# Designing a minibinder against HspQ, mutation by mutation

The surface covered here belongs to the bacterial heat shock protein HspQ. It combines a lysine-rich loop near the N-terminus with an adjoining patch of β-strands, where nonpolar side chains lie beside a histidine, an aspartate and an arginine. A 92-residue minibinder meets it with a β-sheet and its connecting loops.

Target sequence: MSESQKKYSKPRFCIGQLICHKLFDYHGVILGVDPDFRSTEEWYQKVATSRPPKDKPWYHVQVHGGGGTRYVAEQNLELDPVIGN

Starting binder: DELEELIEEGKRIIKEKAENDPSYAESLELAKNNLVKVGDRIYSQTNGNLIVEIYKEDGKPVLEIFLWDDNGYYERYTIKYDEDKKEPYLEQ

Backbone model:
């Protein structure tokens, strides 16, 4: 029995990019990038209901319109496709 | 101060790695000019190949750098401050 070596995946997004949350359809901007999940297990169990992988990047997102900051797994984000709308 | 010295050491490391890939050179300028605080961490603006994070460990500043190549392999550098020698050092 051997343990797999942890690998940091290259982030798809970087600070300053405009994004949209796939499930909740809110828009925001990337403020920070963690190479893997860096919050608590308690938070994950209570809040991350889609159970996204912890070994992929997670993002700090400032929600447009004063909605505060969210912590979002990479799989739940896409680049904001809309310009001018 | 200690944080500025850590940042300068980080820039030196990134500059050396950018010798074969100029896309890393732009991250040096962005890192010093665009710091974003999120909770107890400070991030610099990254490109697709770079993350720079600044945080505190036991009250002392730490700077971490993650660099990816075109194949998805990465390097990680952790820079701390040696209080006795008054200089930055790489941990690892």
């Amino acid at each position: 029995m051997s343990e797999s070596q942890k690998k940091y995946s290259k982030p798809r997004f970087c600070i300053g990019q405009l994004i949209c949350h796939k499930l909740f359809d809110y828009h925001g901007v990337i403020l920070g990038v963690d190479p893997d999940f860096r919050s608590t297990e308690e938070w994950y169990q209570k809040v991350a209901t889609s159970r996204p992988p912890k070994d992929k990047p997670w993002y700090h997102v400032q929600v447009h319109g004063g909605g505060g900051t969210r912590y979002v797994a990479e799989q739940n984000l896409e680049l904001d496709p809309v310009i001018g709308n | 101060d200690e944080l500025e010295e850590l940042i300068e050491e980080g820039k030196r490391i990134i500059k050396e790695k950018a010798e074969n890939d100029p896309s890393y050179a732009e991250s040096l300028e962005l890192a010093k000019n665009n710091l974003v605080k999120v909770g107890d961490r400070i991030y610099s603006q990254t490109n697709g190949n770079l993350i720079v994070e600044i945080y505190k460990e036991d009250g002392k500043p730490v700077l971490e750098i993650f660099l990816w190549d075109d194949n998805g392999y990465y390097e990680r550098y952790t820079i701390k401050y040696d209080e006795d020698k008054k200089e930055p050092y790489l941990e690892q």

However reasonable they look, all structures and binding effects below are computed, not measured. Mutations are always in the binder, and each candidate is compared with the parent, meaning the best design up to that point.

## 1. Q45I+T46S+G48P

Q45I+T46S+G48P is predicted to be detrimental to binding, relative to the parent. All three positions share a loop. In the parent, Q45 rests against target I15, T46 grazes target C14, and G48 skims target K10 and P11.

The mutant cannot be placed reliably on HspQ. Trading flexible glycine for rigid proline may distort the loop, but the other two mutations could also contribute. The starting design stays the parent.

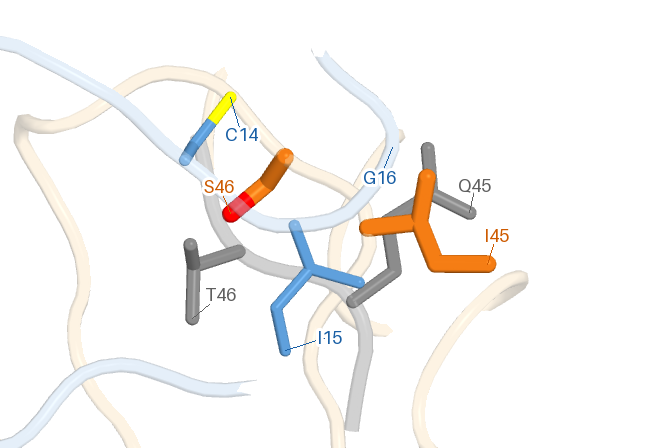
Q45I and T46S near target C14, I15 and G16, with old side chains in gray, new ones in orange and target residues in blue. Throughout, dashed lines are the polar contacts of just the one model drawn; some don't hold up in repeat predictions, and the text doesn't count them.

## 2. V38A+N49Q+F66H

Honestly, the V38A+N49Q+F66H mutant looks like a step backward in the prediction. The parent's V38, on strand 1, contacts target L31 and H60. Its loop residue N49 hydrogen-bonds to target K10, and F66, on strand 4, lies against target Y8 and P35.

No dependable complex emerges. Shrinking one nonpolar contact, making another more polar and lengthening a hydrogen-bonding side chain could each cost something. None is kept.

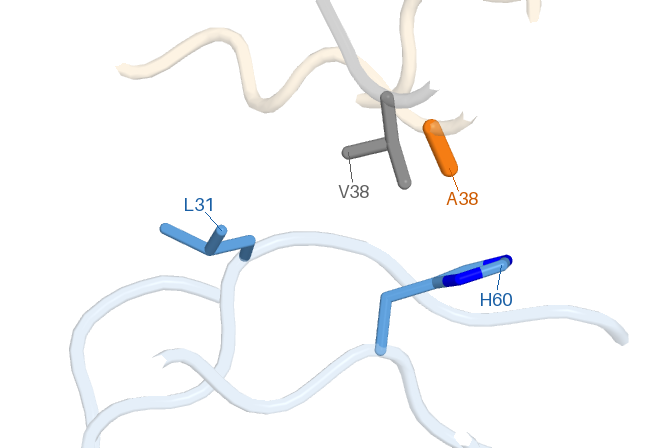
V38A beside target L31 and H60, with the variant laid onto the earlier design's pose.

## 3. N34F+Q45A+G48T

Grafting N34F+Q45A+G48T onto the parent improves its predicted grip on the target. Binder position 34 makes no lasting contact either way, and A45 only brushes target I15, where glutamine sat more firmly. The clearest gain is in the loop at 48, where threonine settles against target P11, R12 and F13. Elsewhere, binder E53 gains contact with target D34, while binder V38 loses target L31.

Threonine plausibly fills space that glycine leaves empty, though this candidate cannot divide the credit. All three mutations carry forward.

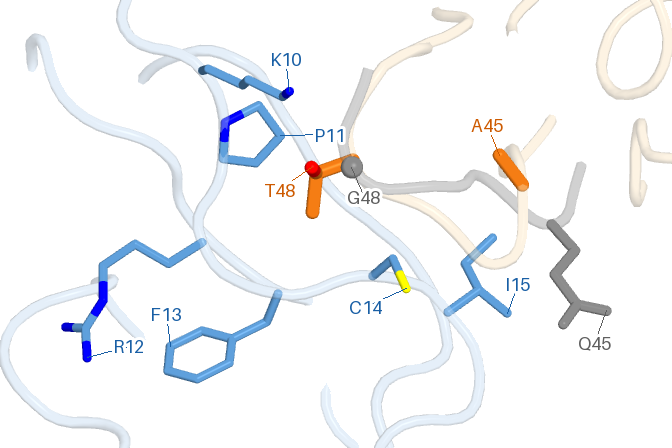
G48T and Q45A along target residues K10 through I15.

## 4. R41H+Y43L+A45I

For the R41H+Y43L+A45I variant, predicted binding deteriorates sharply. On the parent's strand 2, R41 grazes target D34 and Y43 lies over target G32 and H60. Just beyond them, A45 lightly meets target I15.

The variant has no trustworthy docking position. Losing tyrosine's broad ring is a reasonable suspect, but two neighbors change with it. The parent stands.

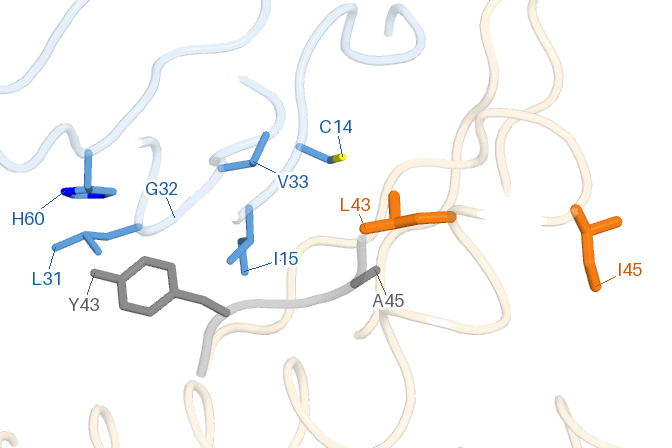
Y43L and A45I near target I15, L31, G32, V33 and H60, with the variant laid onto the earlier design's pose.

## 5. E53I

Relative to the parent, E53I is expected to be strongly beneficial for binding. This strand 3 glutamate touches target D34 and P35 and forms a salt bridge with target R38, but it also puts a negative charge beside that of D34.

Isoleucine makes only light contact with target V33, D34, P35 and R38. Meanwhile, binder V38 recovers target L31 and binder Y43 comes against target D34. The likely lesson is that relieving charge repulsion can be worth more than a salt bridge. Isoleucine's preference for β-strands may help too. E53I joins the parent.

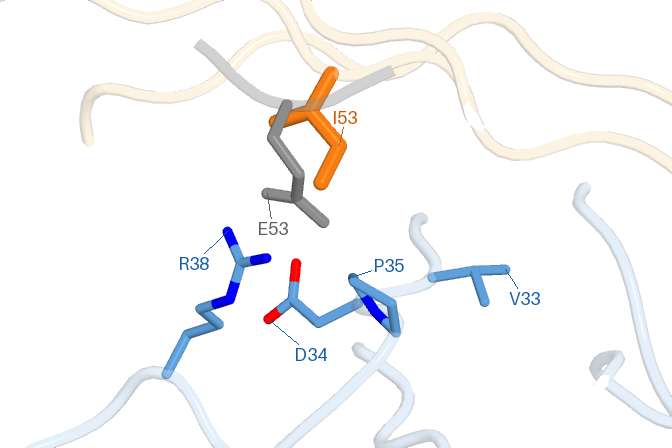
E53I facing target V33, D34, P35 and R38.

## 6. T48Y

The T48Y mutant honestly looks like a step backward in the model. In the current parent, T48 fits against target P11, F13 and C14. Tyrosine keeps F13 and C14 and reaches R12, but gives up P11.

A larger side chain thus shifts the contact patch, perhaps because the ring cannot nestle beside the proline as compact threonine does. T48 stays.

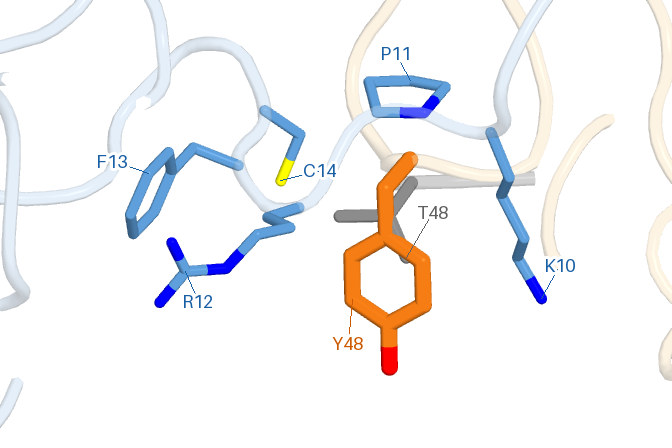
T48Y beside target K10, P11, R12, F13 and C14.

## 7. A45Q+T48G

Grafting A45Q+T48G onto the parent loosens its computed grip. Both mutations restore starting residues. Glutamine does more than alanine, hydrogen-bonding to the backbone of target F13 and contacting target C14, I15 and V33. Glycine, however, trades threonine's snug fit for glancing contact with target K10, P11 and C14.

The loss at 48 probably outweighs the gain at 45, unless glutamine carries a hidden cost. Either way, the A45 and T48 pair is favored independently of N34F, and it remains.

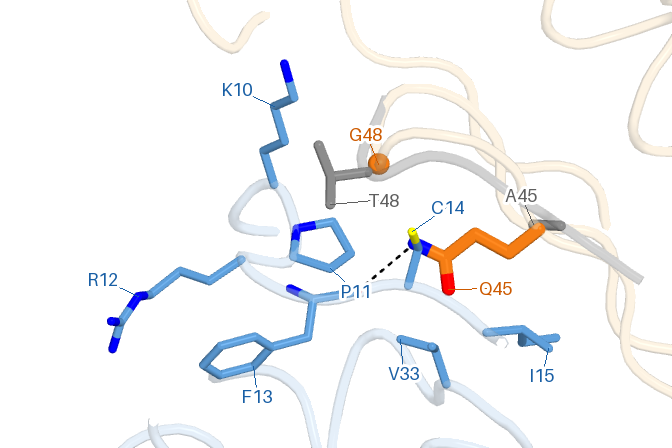
A45Q and T48G with target residues K10 through I15 and V33.

## 8. T48P+N49D+I53A

For the T48P+N49D+I53A variant, modelled binding falls off steeply. The mutations alter T48's fit against target P11, F13 and C14, N49's hydrogen bond to target K10, and I53's light contacts around target D34.

Aspartate might seem a natural partner for lysine, yet no credible complex results. Proline at 48 also accompanies the uncertain placement in candidate 1, so loop distortion is plausible, though never tested alone. The parent is unchanged.

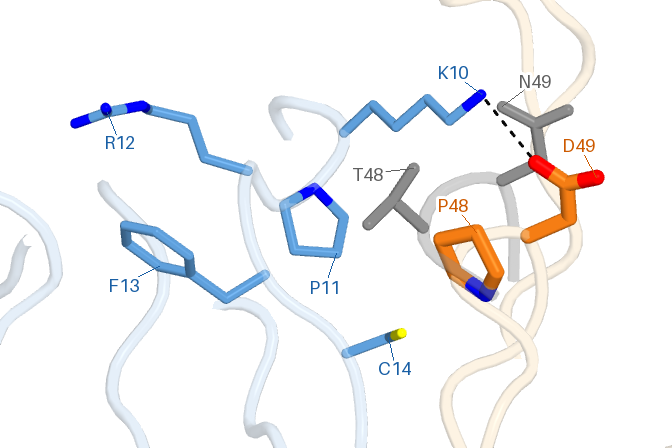
T48P and N49D next to target residues K10 through C14.

## 9. Y43L

Y43L is predicted to be detrimental to binding, relative to the parent. Tyrosine spreads across target G32, V33, D34 and H60, and hydrogen-bonds to D34 and H60. Leucine maintains none of this. The effect also reaches strand 1, where binder V36 and V38 both lose target L31, and V38 loses target H60.

A flat ring suits the exposed backbone at a glycine, while the hydroxyl can serve polar neighbors. Leucine offers neither, and the wider losses suggest that Y43 helps seat this side of the sheet. It is retained.

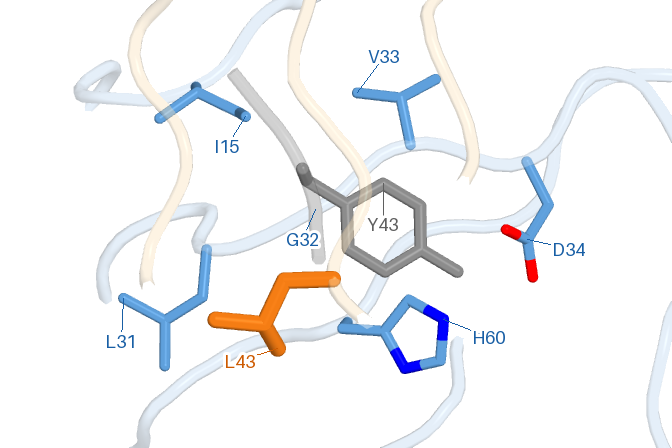
Y43L opposite target I15, L31, G32, V33, D34 and H60.

## 10. Y43F+T48V+D70Q

Honestly, the Y43F+T48V+D70Q mutant is predicted to be a big step backward. Phenylalanine still covers target G32, V33 and H60, but loses the hydrogen bonds to D34 and H60. Valine contacts target K10, R12 and F13 instead of threonine's P11, F13 and C14. In another loop, Q70 cannot replace D70's salt bridge to target K10. Binder V36 also slips off target L31.

These conservative-looking swaps remove two hydroxyls and a charge. Their combined cost suggests that shape alone is insufficient here, and all are dropped.

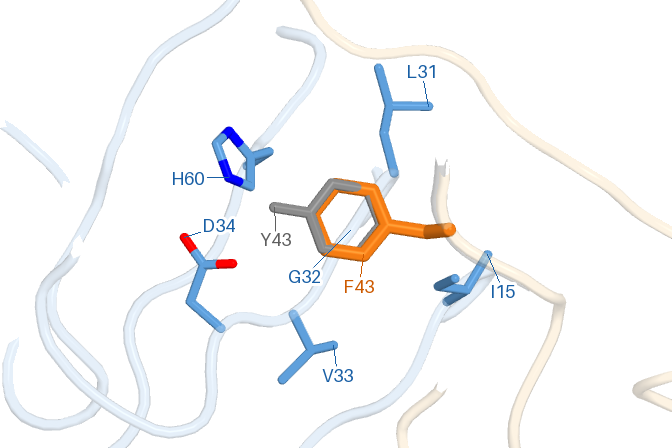
Y43F with target I15, L31, G32, V33, D34 and H60.

## 11. W68Q

Grafting W68Q onto the parent greatly loosens its predicted grip. The strand 4 tryptophan lies along target Y8, S9, K10 and P11 and hydrogen-bonds to the backbone of Y8. With glutamine, the model finds no convincing arrangement of the two proteins.

Glutamine can donate a hydrogen bond, but lacks the indole's broad, rigid surface. This single mutation points to W68 as an anchor for the target's N-terminal loop, and the tryptophan stays.

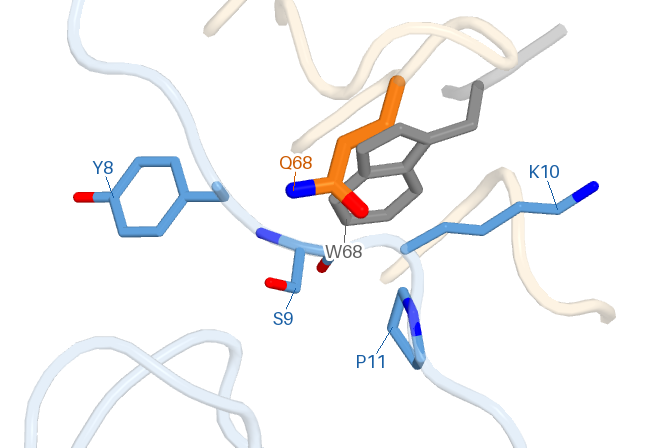
W68Q alongside target Y8, S9, K10 and P11.

## 12. L50A+F66L

For the L50A+F66L variant, computed binding improves. Position 50, on strand 3, has no persistent target contact before or after. At 66, leucine touches the same target residues as phenylalanine, Y8 and P35.

The contacts do not explain the gain. Leucine may fit more comfortably, or A50 may subtly adjust the sheet. Both mutations carry forward.

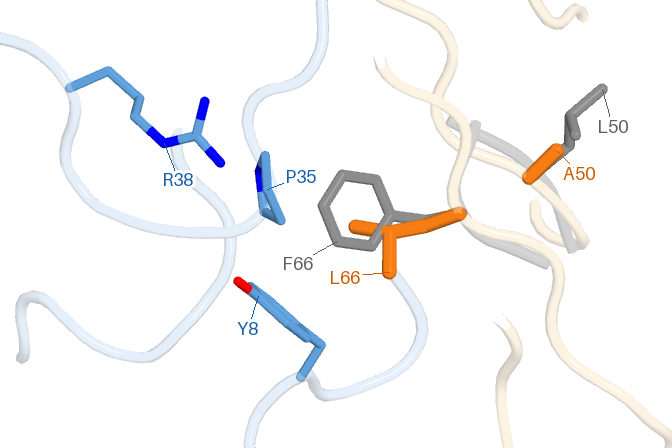
F66L and L50A, shown with target Y8, P35 and R38.

## 13. E16Y+V36T+T46S

E16Y+V36T+T46S is expected to be highly detrimental to binding, relative to the parent. Helix position 16 stays out of steady contact with HspQ, and S46 grazes target C14 and I15 just as threonine does. The visible difference is on strand 1, where T36 loses valine's contact with target L31.

Replacing a methyl with a hydroxyl is a poor match for a leucine partner. That makes V36T the leading suspect, although indirect effects of the others remain possible. None is adopted.

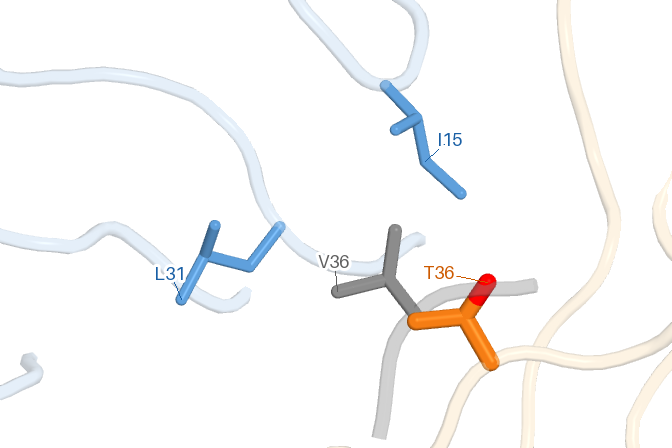
V36T near target I15 and L31.

## 14. R41Q+N47H+N49P

In the prediction, the R41Q+N47H+N49P mutant honestly looks like a major setback. The parent's R41 forms a salt bridge with target D34 while sitting near the like charge of target R38. In the loop, N47 brushes target C14 and N49 hydrogen-bonds to target K10.

The mutant's position on HspQ is unresolved. Glutamine removes attraction along with repulsion, and proline both removes the hydrogen-bonding amide and constrains the backbone. Any benefit from relieving repulsion is hidden, and the parent stands.

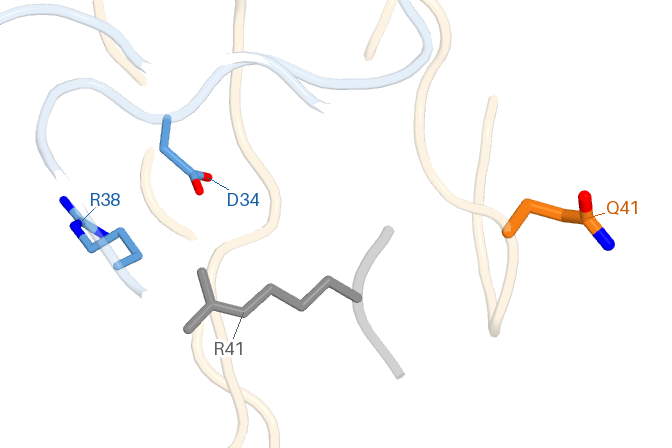
R41Q beside target D34 and R38, with the variant laid onto the earlier design's pose.

## 15. E64R+Y73G+R76Q

Grafting E64R+Y73G+R76Q onto the parent loosens its modelled grip considerably. E64, on strand 4, forms a salt bridge with target R38. On strand 5, Y73 skims target K6 and R76 leans against target Y8. None of the replacements keeps a steady target contact.

The charge reversal would set arginine against arginine, glycine can destabilize a strand, and glutamine has less reach toward target Y8. All three could contribute, and none is kept.

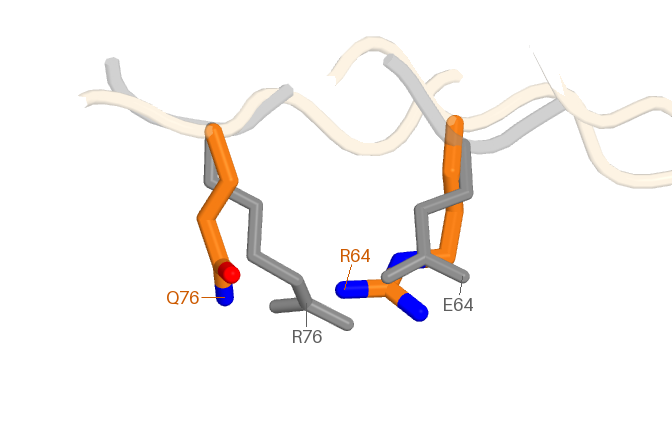
E64R and R76Q, with the old binder laid onto the new pose and no target residue close enough to draw.

## 16. Y43W+L66F+G72L

For the Y43W+L66F+G72L variant, predicted binding deteriorates badly. Tryptophan covers target G32, V33 and H60 and hydrogen-bonds to D34 and the V33 backbone, but loses tyrosine's bond to H60. F66 keeps target Y8 and P35. On strand 5, L72 reaches target Y8, whereas glycine only grazes target K6. Elsewhere, binder T48 loses target C14 and binder R76 loses target Y8.

Three larger side chains may crowd the interface, so that new contacts displace useful ones. The parent is retained.

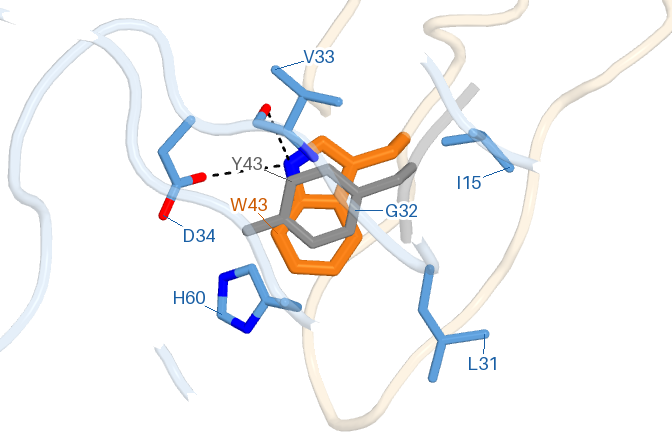
Y43W over target I15, L31, G32, V33, D34 and H60.

## 17. S44L+A45L+N47S

Relative to the parent, S44L+A45L+N47S is predicted to be beneficial for binding. Position 44, on strand 2, still only brushes target I15, and loop position 47 still grazes target C14. L45, however, rests firmly against target I15, which binder Y43 now reaches too. In exchange, the Y43 ring lies less closely against target D34, and binder N49 loses its hydrogen bond to target K10.

A better nonpolar cluster around I15 is the likely explanation, though A45L is not isolated. All three mutations are kept.

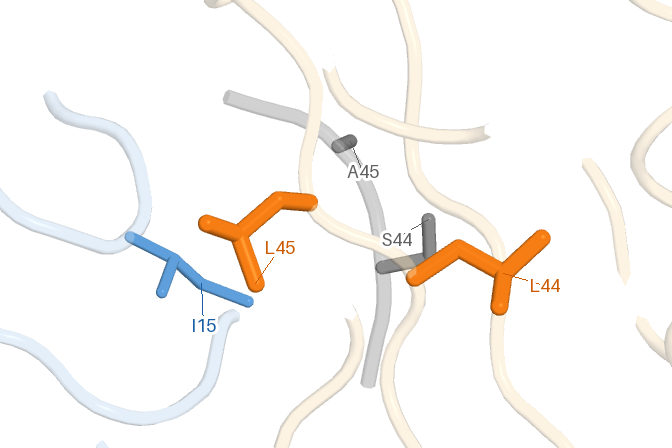
A45L and S44L beside target I15.

## The resulting design

Candidate 17 is the best overall, with a confidently modelled interface and far better predicted binding than the start. It carries N34F+S44L+Q45L+N47S+G48T+L50A+E53I+F66L.

Final binder: DELEELIEEGKRIIKEKAENDPSYAESLELAKNFLVKVGDRIYLLTSTNAIVIIYKEDGKPVLEILLWDDNGYYERYTIKYDEDKKEPYLEQ

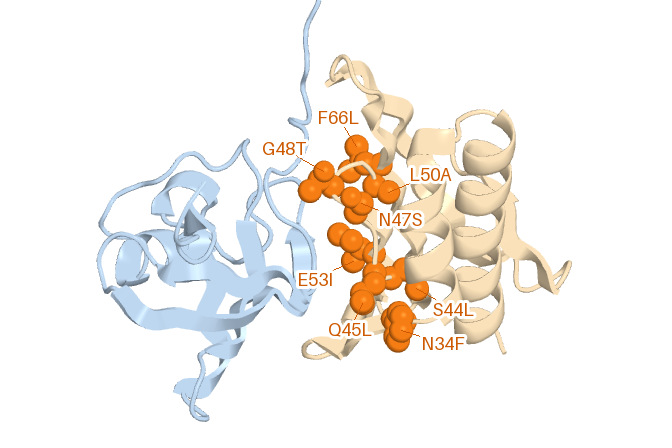
The whole final complex, with the target in pale blue, the binder in pale orange and side chains that differ from the start as orange spheres.

## What HspQ wants from a binder

The predictions favor two aromatic anchors, each supported by a single mutation. Binder W68 covers target Y8 through P11 and bonds to the backbone. Binder Y43 lies over target G32 and V33 and hydrogen-bonds to D34 and H60.

Around these, the models favor moderately sized nonpolar side chains: binder V36 and V38 at target L31, L45 at target I15, and L66 at target Y8 and P35. Compact T48 suits target P11, F13 and C14. Binder I51 against target P11, V33 and P35, and Y74 against target K6 and Y8, also contribute contacts but are untested.

Charge placement matters in these predictions. Position 53 does much better as isoleucine than as glutamate beside target D34, while binder E64 supplies a salt bridge to target R38 and binder R76 engages target Y8.

The predictions argue against an acid at 53, a bulky ring at 48, and giving up either anchor's ring. Proline at 48 or 49, a polar residue at 36 and a positive charge at 64 also look risky, though that evidence comes only from combined mutations.